Researcher: The target is a heavy-metal-associated domain-containing protein from Halobacteriovorax, possibly one domain of it. The binder is a 114-residue nanobody, numbered sequentially along the chain.
Target sequence: MKKIILLLTFLISVSIQADNTVTKDYYVKGMTCGGCILGVKVALKKAEGVQFLDQNVSVGIARIKFNEKQYNGEETDCNASRAIEKYTEYKVFLDKAHKKLACNQL
Starting nanobody: QVQLQESGGGLVQAGGSLRLSCAASGSISNIEEMGWYRQAPGKQREFVAISEGGLNFEAGSVKGRFTISRDNAKNTVYLQMNSLEPEDTAVYYCNVEDSGEDYWGQGTQVTVSA

Co-folded model of the target and the binder:
Amino acid sequence: MKKIILLLTFLISVSIQADNTVTKDYYVKGMTCGGCILGVKVALKKAEGVQFLDQNVSVGIARIKFNEKQYNGEETDCNASRAIEKYTEYKVFLDKAHKKLACNQL
Amino acid sequence: QVQLQESGGGLVQAGGSLRLSCAASGSISNIEEMGWYRQAPGKQREFVAISEGGLNFEAGSVKGRFTISRDNAKNTVYLQMNSLEPEDTAVYYCNVEDSGEDYWGQGTQVTVSA
């Protein structure tokens, strides 16, 4: 109870913008090497329509941290997916099994 | 202010090879990224290759045919282009990121004839 109250007080006293973040995991099929990771990092860094607080790209996964103003649901997922595919030709998924494309739009 | 000079473009027959070079000069602070982009007539600028931190990446459309390399002592990046195809015809641009700022060369024309 005291720990929960302190955490709630801290969250209330901290800017909502600073604490309202969304972390998205994009599963990138074919990203298995260091150079491949560089390619995905660059694609996201230079993407139009994708802005983020932080990225952590490793084998098979691009983990992107957004604030609430930067993440617009499926639109943002599509923009990130299209940028990665444009630069690398890797397909991007929302699931580890590569069954759900991050973007279903043409 | 960083200045970029591309060279090595020209006219080549399909199946041929070219080697592009881009030398960075001027007020260089800390070059982080060096890379190549291209723009064909009527198309948007397209990523070709990038080099950062000892790692290289070539776009899927040119992988296996183009190879980026870098000489940090000369602040120079290269693009070896093999097995050239007519669709590779474009103006090739050097891009350098120095201390968070992007710099672009004026471009070098590559024309691949059938």
Where does the nanobody sit?

Modeller: On a patch of the target made of helix residues Leu38, Gly39, Val42, Lys45, Lys46, Lys86, Tyr87 and Thr88, plus loop residues Cys33, Gly34, Gly35 and Glu89. It mixes nonpolar surface, exposed glycine backbone and positive charge. In the nanobody, Glu33 (CDR1) and Glu97 (CDR3) form salt bridges with the target's Lys45, and Asp102 (CDR3) with Lys46. From CDR2, Ile50 touches Leu38 and Val42, Glu52 touches Leu38, Leu55 touches Gly34, and Phe57 covers Gly35, Cys36, Gly39 and Thr88. Framework Phe47 rests against Tyr87. Structures and outcomes alike are computed, judged at the modelled interface, not measured.

Researcher: The first step is E52M in CDR2, an acid exchanged for a nonpolar side chain. What does it do?

Modeller: E52M is predicted to bind more weakly, so the parent sequence stays as it is. Glu52 lies against the target's Leu38, while Met52 has no reliably modelled position. The contacts therefore don't explain the loss; a nonpolar side chain facing a leucine might have been expected to suit.

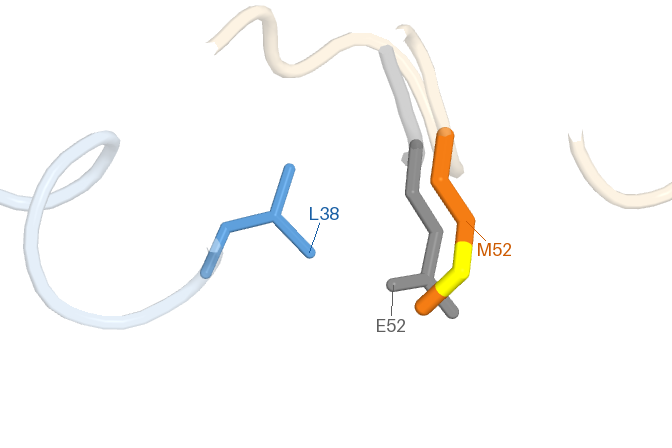
E52M, with the old Glu52 side chain in gray, the new Met52 in orange and the target's Leu38 in blue. In every panel, a dashed line is a polar contact in that particular model; some don't hold up in repeat predictions, and the text doesn't count them.

Researcher: Next is I50M/D102Q. One replacement lengthens a CDR2 side chain; the other removes a charge from CDR3.

Modeller: The pair is expected to reduce affinity, and neither replacement is kept. Ile50 touches the target's Leu38 and Val42, and Asp102 pairs with Lys46. Neither new side chain is placed with confidence. Gln102 is neutral and cannot form that salt bridge, which may contribute, but the two effects can't be separated.

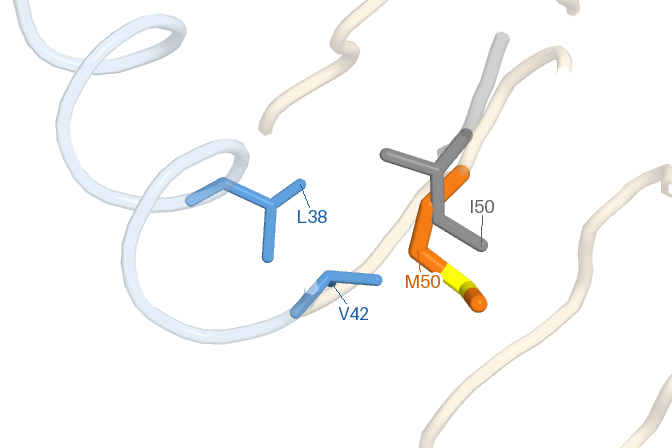
I50M beside the target's Leu38 and Val42.

Researcher: And F57N/N95E? That makes CDR2 more polar and adds a negative charge to CDR3, near the target's Lys46.

Modeller: Weaker binding is predicted, and the parent sequence is unchanged. Phe57 spreads over the target's Gly35, Cys36, Gly39 and Thr88; Asn95 has only marginal contact with Lys46. The model is unsure where both newcomers sit. Small, polar Asn57 probably replaces little of the phenylalanine's nonpolar contact, though Glu95 changes at the same time.

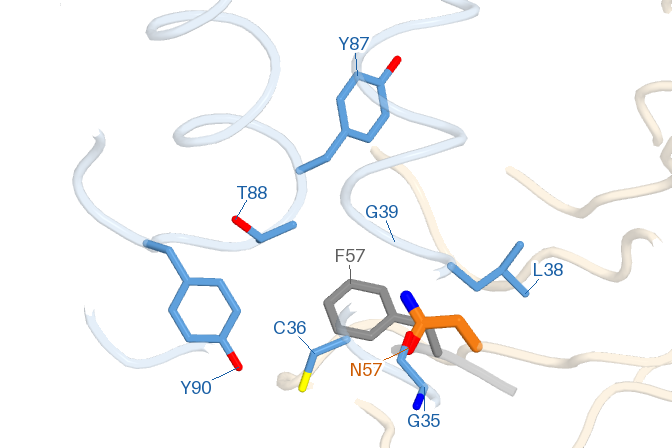
F57N near the target's Gly35, Cys36, Leu38, Gly39, Tyr87, Thr88 and Tyr90.

Researcher: What if position 57 stays nonpolar? The step is E33T/F57I, with Glu33 in CDR1 becoming neutral.

Modeller: This pair, too, is predicted to bind more weakly and is dropped. Glu33 has a salt bridge with the target's Lys45, which uncharged Thr33 cannot make; that is a plausible part of the loss. Ile57 takes over from a phenylalanine with four target neighbours, but its own position is uncertain, so its share is unknown.

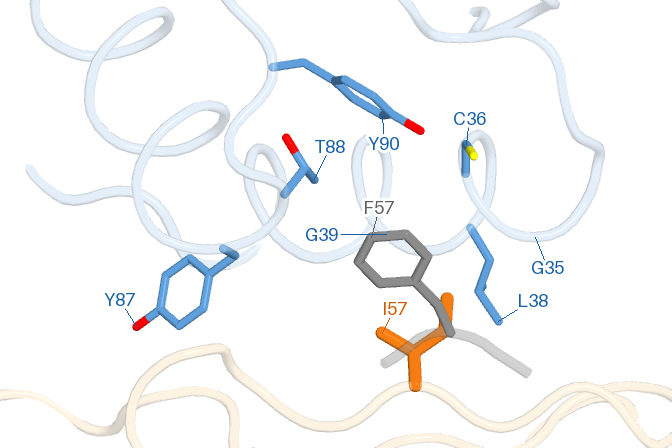
F57I near the target's Gly35, Cys36, Leu38, Gly39, Tyr87, Thr88 and Tyr90.

Researcher: Now a single replacement, I50V, which trims one nonpolar CDR2 side chain to a slightly smaller one.

Modeller: I50V is predicted to bind more tightly, and it joins the parent sequence. Val50 keeps both of isoleucine's contacts, with the target's Leu38 and Val42. Elsewhere, the nanobody's Gln44 gains a hydrogen bond to the target's Glu48, and its Glu46 now touches Tyr87. The smaller side chain may simply fit here without costing contact.

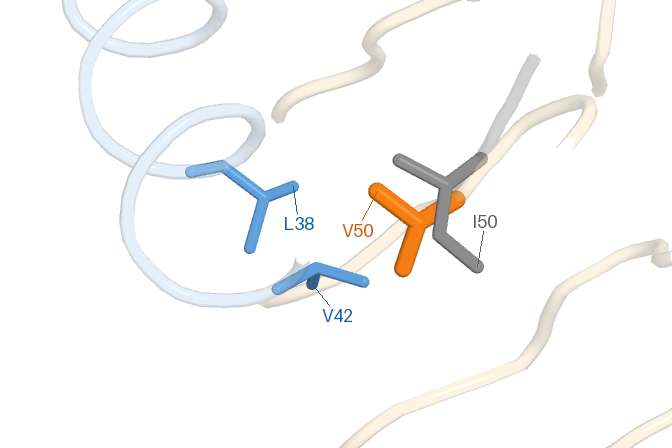
I50V beside the target's Leu38 and Val42.

Researcher: On that background comes E52D/F57L: a shorter acid and a smaller, non-aromatic side chain, both in CDR2.

Modeller: Together they are expected to enhance affinity, and both are carried forward. Asp52 still touches the target's Leu38, while Leu57 keeps only Gly35 of phenylalanine's four neighbours. The nanobody's Tyr37 now packs against Tyr87 and hydrogen-bonds to it, and Glu33 reaches Val42. In exchange, the Gln44 and Glu46 contacts disappear, as does Phe47's with Val42. The new Tyr37 contacts may outweigh the losses, but neither replacement can be credited alone.

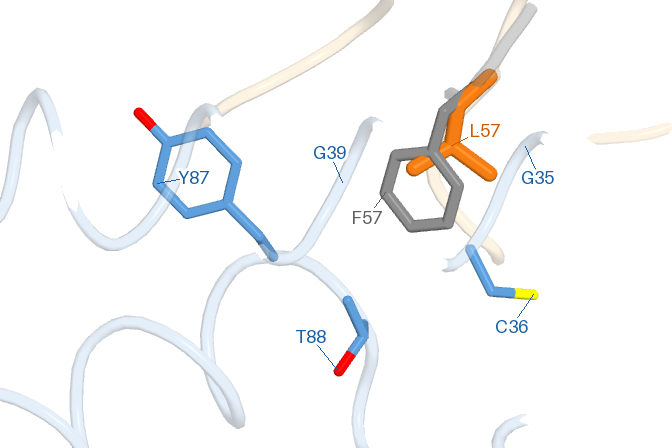
F57L near the target's Gly35, Cys36, Gly39, Tyr87 and Thr88.

Researcher: The neighbours at 56 and 57 change next, as N56L/L57Q. One becomes nonpolar, the other polar.

Modeller: Binding is predicted to be much weaker, so both are left out. In the parent sequence, Asn56 only grazes the target's Gly35 and Leu38, and Leu57 packs against Gly35. Neither replacement has a dependable position. Polar Gln57 may suit the nonpolar contact poorly, yet Leu56 could be equally responsible.

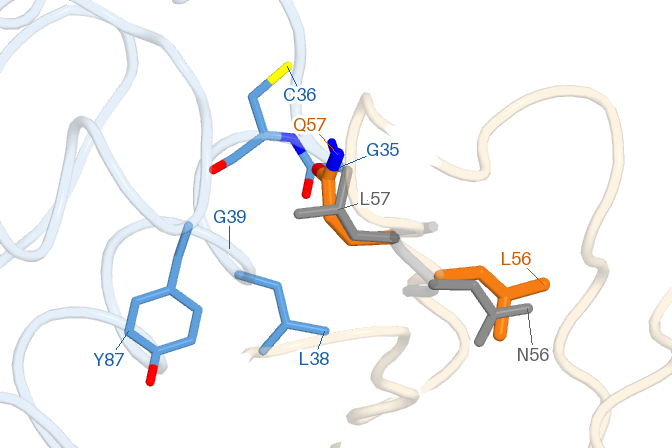
N56L/L57Q near the target's Gly35, Cys36, Leu38, Gly39 and Tyr87.

Researcher: Then L57E/E97W, which puts a charge into CDR2 and takes one out of CDR3.

Modeller: A large loss of affinity is expected, and the parent sequence stands. Glu97 both packs against the target's Lys45 and forms a salt bridge with it; neutral Trp97 cannot keep that charge pairing. Leu57's contact with Gly35 is also in question, since neither new side chain is modelled confidently. The lost charge is a likely factor, not a proven one.

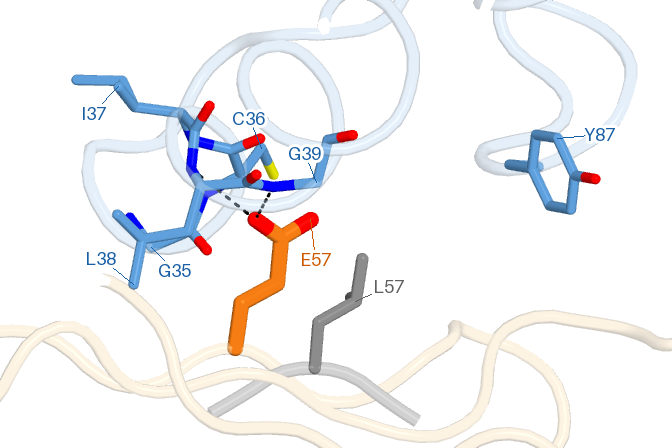
L57E near the target's Gly35, Cys36, Ile37, Leu38, Gly39 and Tyr87.

Researcher: How about D52S/N95V, with a small polar residue in CDR2 and a nonpolar one in CDR3?

Modeller: These are predicted to bind much more weakly, and neither is adopted. Asp52 touches the target's Leu38, and Asn95 now hydrogen-bonds to Lys46. Valine's side chain cannot hydrogen-bond, so that link is probably lost. Both new positions are uncertain, however, and Ser52 may matter as well.

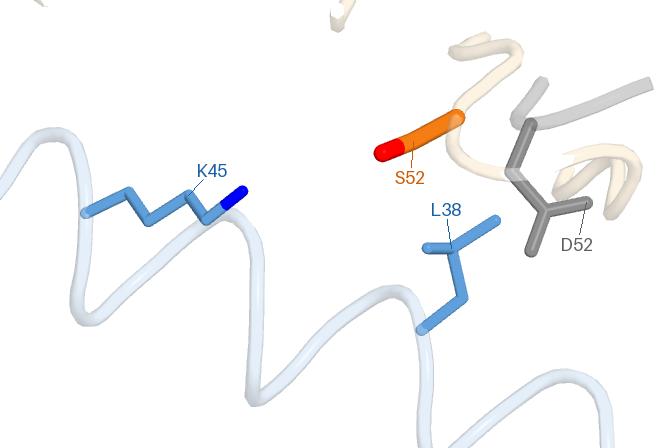
D52S near the target's Leu38 and Lys45.

Researcher: D52K/L57F reverses the charge at 52 and restores the aromatic ring at 57.

Modeller: Predicted affinity is about the same, so the parent sequence keeps Asp52 and Leu57. Lys52 still touches the target's Leu38, and Phe57 regains Gly35, Cys36, Gly39 and Thr88. Glu46 and Phe47 regain contacts with Tyr87 and Val42 respectively, and the nanobody's Gly60 forms a backbone hydrogen bond with Tyr87. Against that, Tyr37 loses its contacts with Tyr87, and Glu33 loses Val42. Gains and losses seem to cancel.

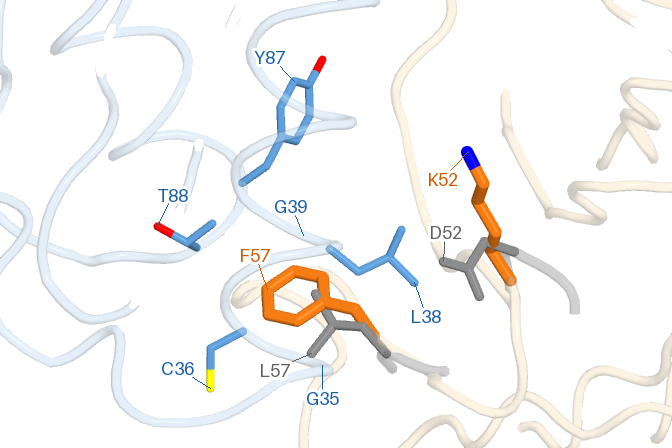
D52K/L57F near the target's Gly35, Cys36, Leu38, Gly39, Tyr87 and Thr88.

Researcher: The next step, E33I/E97N, removes two negative charges at once, one from CDR1 and one from CDR3.

Modeller: It is expected to reduce affinity greatly, and both glutamates stay. Each forms a salt bridge with the target's Lys45, and neither Ile33 nor Asn97 carries a charge to replace it. Losing both partners of one lysine is a reasonable explanation, although the new side chains have no trustworthy placement.

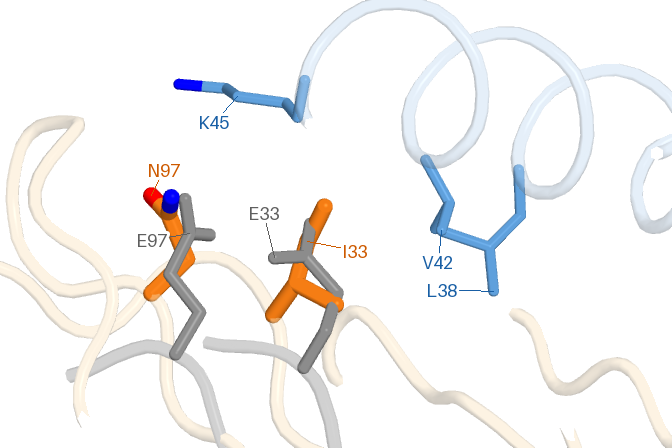
E33I/E97N near the target's Leu38, Val42 and Lys45.

Researcher: E33M/V50L leaves Glu97 alone. It makes position 33 nonpolar and position 50 larger.

Modeller: Much weaker binding is predicted, and the pair is rejected. Glu33 touches the target's Val42 as well as pairing with Lys45. Met33 might suit the valine but cannot pair with the lysine, which may be the greater cost. Val50 sits on Leu38 and Val42; where Leu50 would go is unclear, so its part stays open.

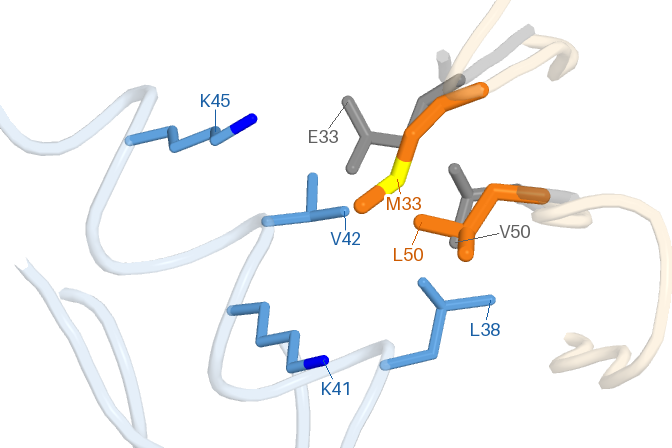
E33M/V50L near the target's Leu38, Lys41, Val42 and Lys45.

Researcher: V50I/N56F brings back the original isoleucine and adds an aromatic ring at the edge of CDR2.

Modeller: The combination is predicted to bind much more weakly, so Val50 and Asn56 remain. Val50 has its two nonpolar neighbours, the target's Leu38 and Val42, while Asn56 makes only glancing contact with Gly35 and Leu38. Neither new side chain is confidently placed. Bulky Phe56 may be hard to fit, but this pair alone can't show that.

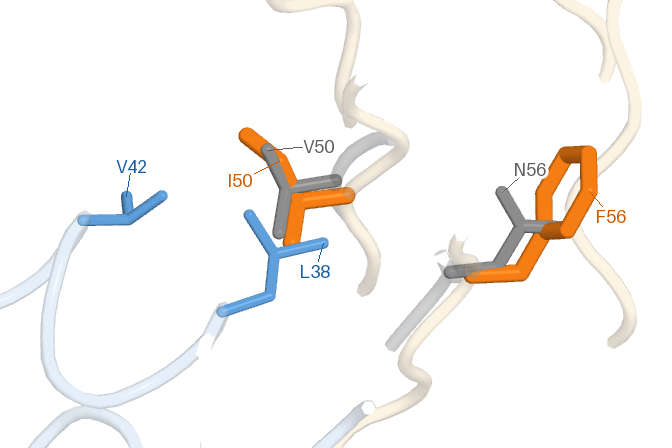
V50I/N56F near the target's Leu38 and Val42.

Researcher: Next, D52N/L57E. The negative charge leaves position 52 and appears at 57.

Modeller: Affinity is expected to drop sharply, and neither replacement is retained. Asp52 touches the target's Leu38 and Leu57 touches Gly35; the model can't settle either new side chain. A charged Glu57 is probably a poor substitute for nonpolar leucine, with Asn52's effect unresolved.

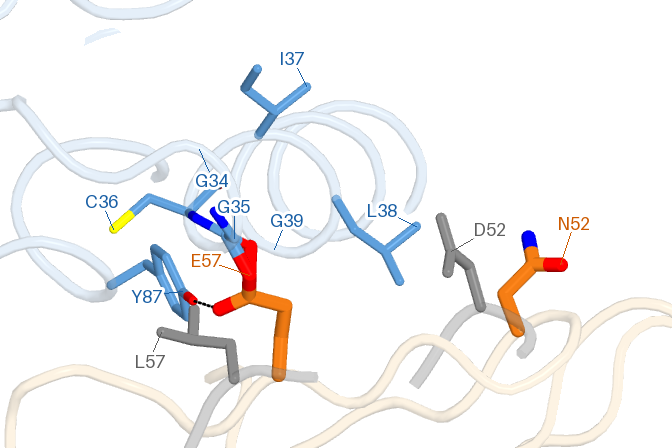
D52N/L57E near the target's Gly34, Gly35, Cys36, Ile37, Leu38, Gly39 and Tyr87.

Researcher: And L57S/E97Y, a small polar residue at 57 with an aromatic one at 97?

Modeller: Again, much weaker binding is predicted, and the parent sequence holds. Tyr97 could still pack near the target's Lys45 but cannot replace glutamate's salt bridge, a likely contributor. Ser57 offers less nonpolar surface to Gly35 than leucine does. Both placements are doubtful, and the blame can't be divided.

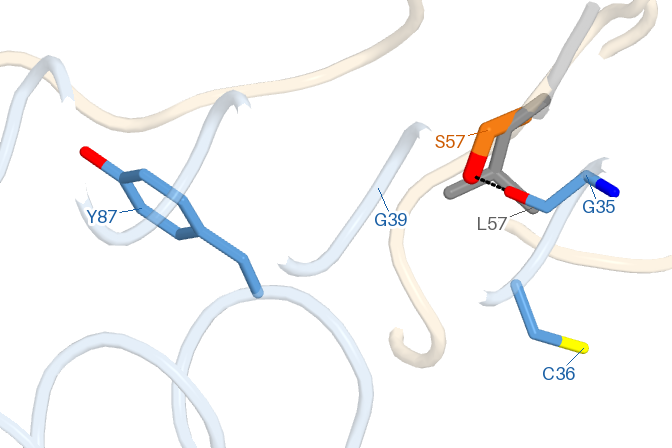
L57S near the target's Gly35, Cys36, Gly39 and Tyr87.

Researcher: N56F now comes by itself. What does it show without V50I?

Modeller: On its own, N56F is predicted to bind much more weakly, and Asn56 stays. So Phe56 may be enough to account for the earlier pair's loss, leaving V50I unjudged. Asparagine barely meets the target's Gly35 and Leu38, so little contact was at stake. The bulk of the ring may be the problem in this setting, but its position is uncertain.

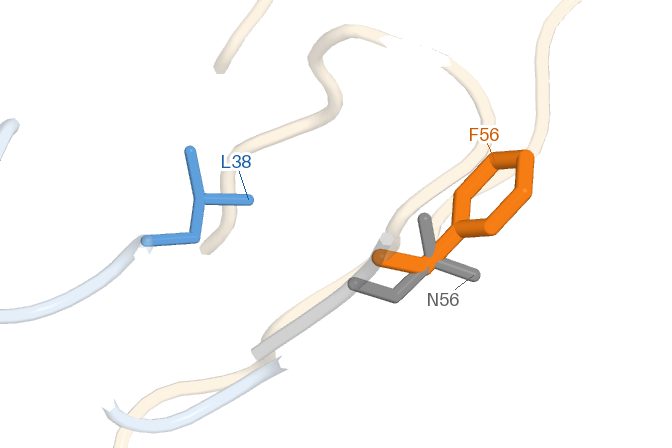
N56F near the target's Leu38.

Researcher: In CDR3, N95Q/E97Y lengthens one polar side chain and replaces the glutamate beside Lys45.

Modeller: This step is expected to reduce affinity by a large margin, and neither change is kept. Asn95 hydrogen-bonds to the target's Lys46, and Glu97 pairs with Lys45. Gln95 could in principle hydrogen-bond too, whereas Tyr97 cannot supply the missing charge. That makes the lost salt bridge the plainer suspect, without clearing Gln95.

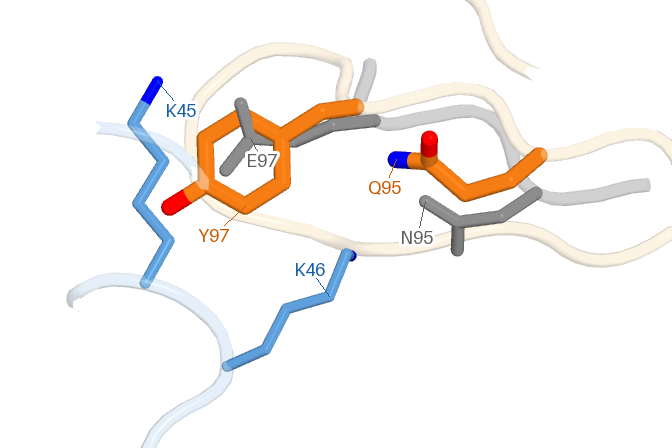
N95Q/E97Y near the target's Lys45 and Lys46.

Researcher: L55T/N56F tries Phe56 again, this time beside a small polar residue instead of Leu55.

Modeller: The pair is predicted to bind more tightly, and both replacements enter the parent sequence. Leu55 touched only the target's Gly34. Thr55 hydrogen-bonds to the backbone of Gly34 and also packs against Gly35 and Leu38, while Glu33 gains contact with Leu38. Phe56 still makes only marginal contact. The new hydrogen bond probably helps, but L55T was not tested alone; what is clear is that the effect of Phe56 depends on its surroundings.

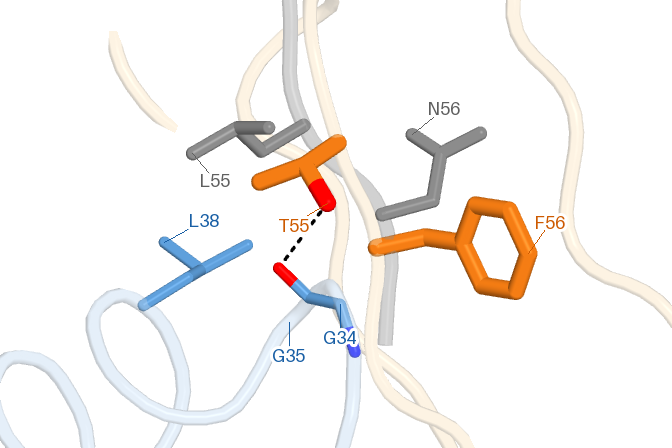
L55T/N56F near the target's Gly34, Gly35 and Leu38.

Researcher: With Thr55 in place, T55D/N95W introduces a charge in CDR2 and a large aromatic residue in CDR3.

Modeller: Much weaker binding is predicted, and Thr55 and Asn95 stay. Asp55 still touches the target's Gly34 but loses the hydrogen bond and the contacts with Gly35 and Leu38. Trp95 packs against Val42 and Lys46 but gives up asparagine's hydrogen bond to Lys46, and Tyr37 no longer touches Lys46. Extra aromatic contact seemingly doesn't repay the lost polar ones.

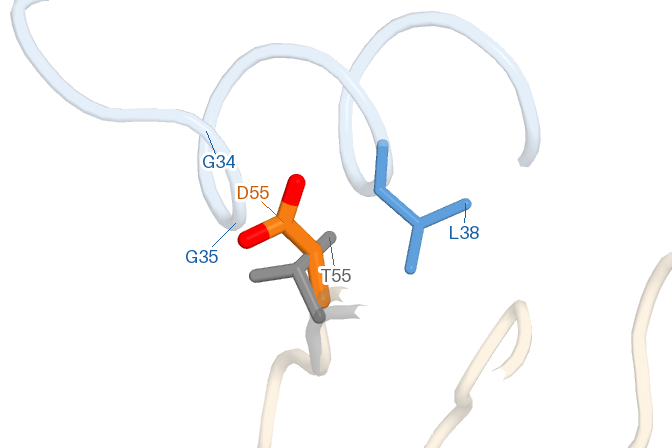
T55D near the target's Gly34, Gly35 and Leu38.

Researcher: Which design stands at the end?

Modeller: The best is the parent sequence carrying I50V/E52D/L55T/N56F/F57L, all in CDR2. It is predicted to bind much more tightly than the starting nanobody, with moderate confidence in the modelled interface.
Final nanobody: QVQLQESGGGLVQAGGSLRLSCAASGSISNIEEMGWYRQAPGKQREFVAVSDGGTFLEAGSVKGRFTISRDNAKNTVYLQMNSLEPEDTAVYYCNVEDSGEDYWGQGTQVTVSA

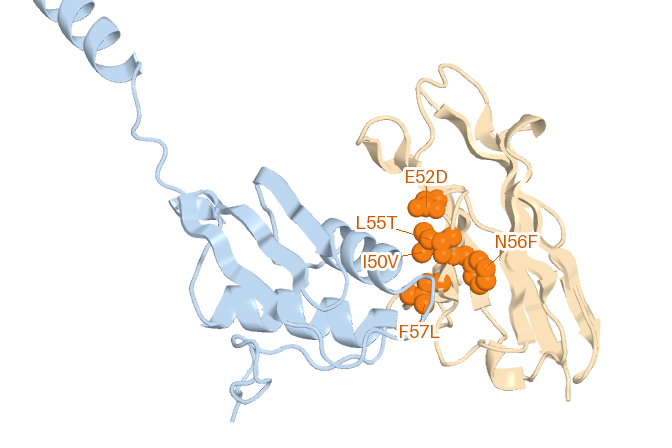
The whole final complex, with the target in pale blue, the nanobody in pale orange and the side chains that differ from the start as orange spheres.

Researcher: What does this target want from a binder?

Modeller: The predictions favor negative charge facing the target's lysines: Glu33 and Glu97 toward Lys45, and Asp102 toward Lys46. Every neutral replacement at these positions came with a predicted loss, though always alongside another change. Asn95, which hydrogen-bonds to Lys46, is also best left alone, with the same caution.

In CDR2, position 50 favors a compact nonpolar side chain against Leu38 and Val42; valine is the one clear single improvement. Position 57 favors leucine or phenylalanine, while polar or charged residues there always accompanied losses. Position 55 suits a small side chain able to hydrogen-bond to Gly34's backbone, as threonine does; aspartate lost that bond. Position 52 is harder to read: aspartate works and lysine was tolerated alongside Phe57, so charge sign alone doesn't decide it. Finally, avoid judging Phe56 in isolation: it is predicted to be harmful beside Leu55, yet acceptable beside Thr55.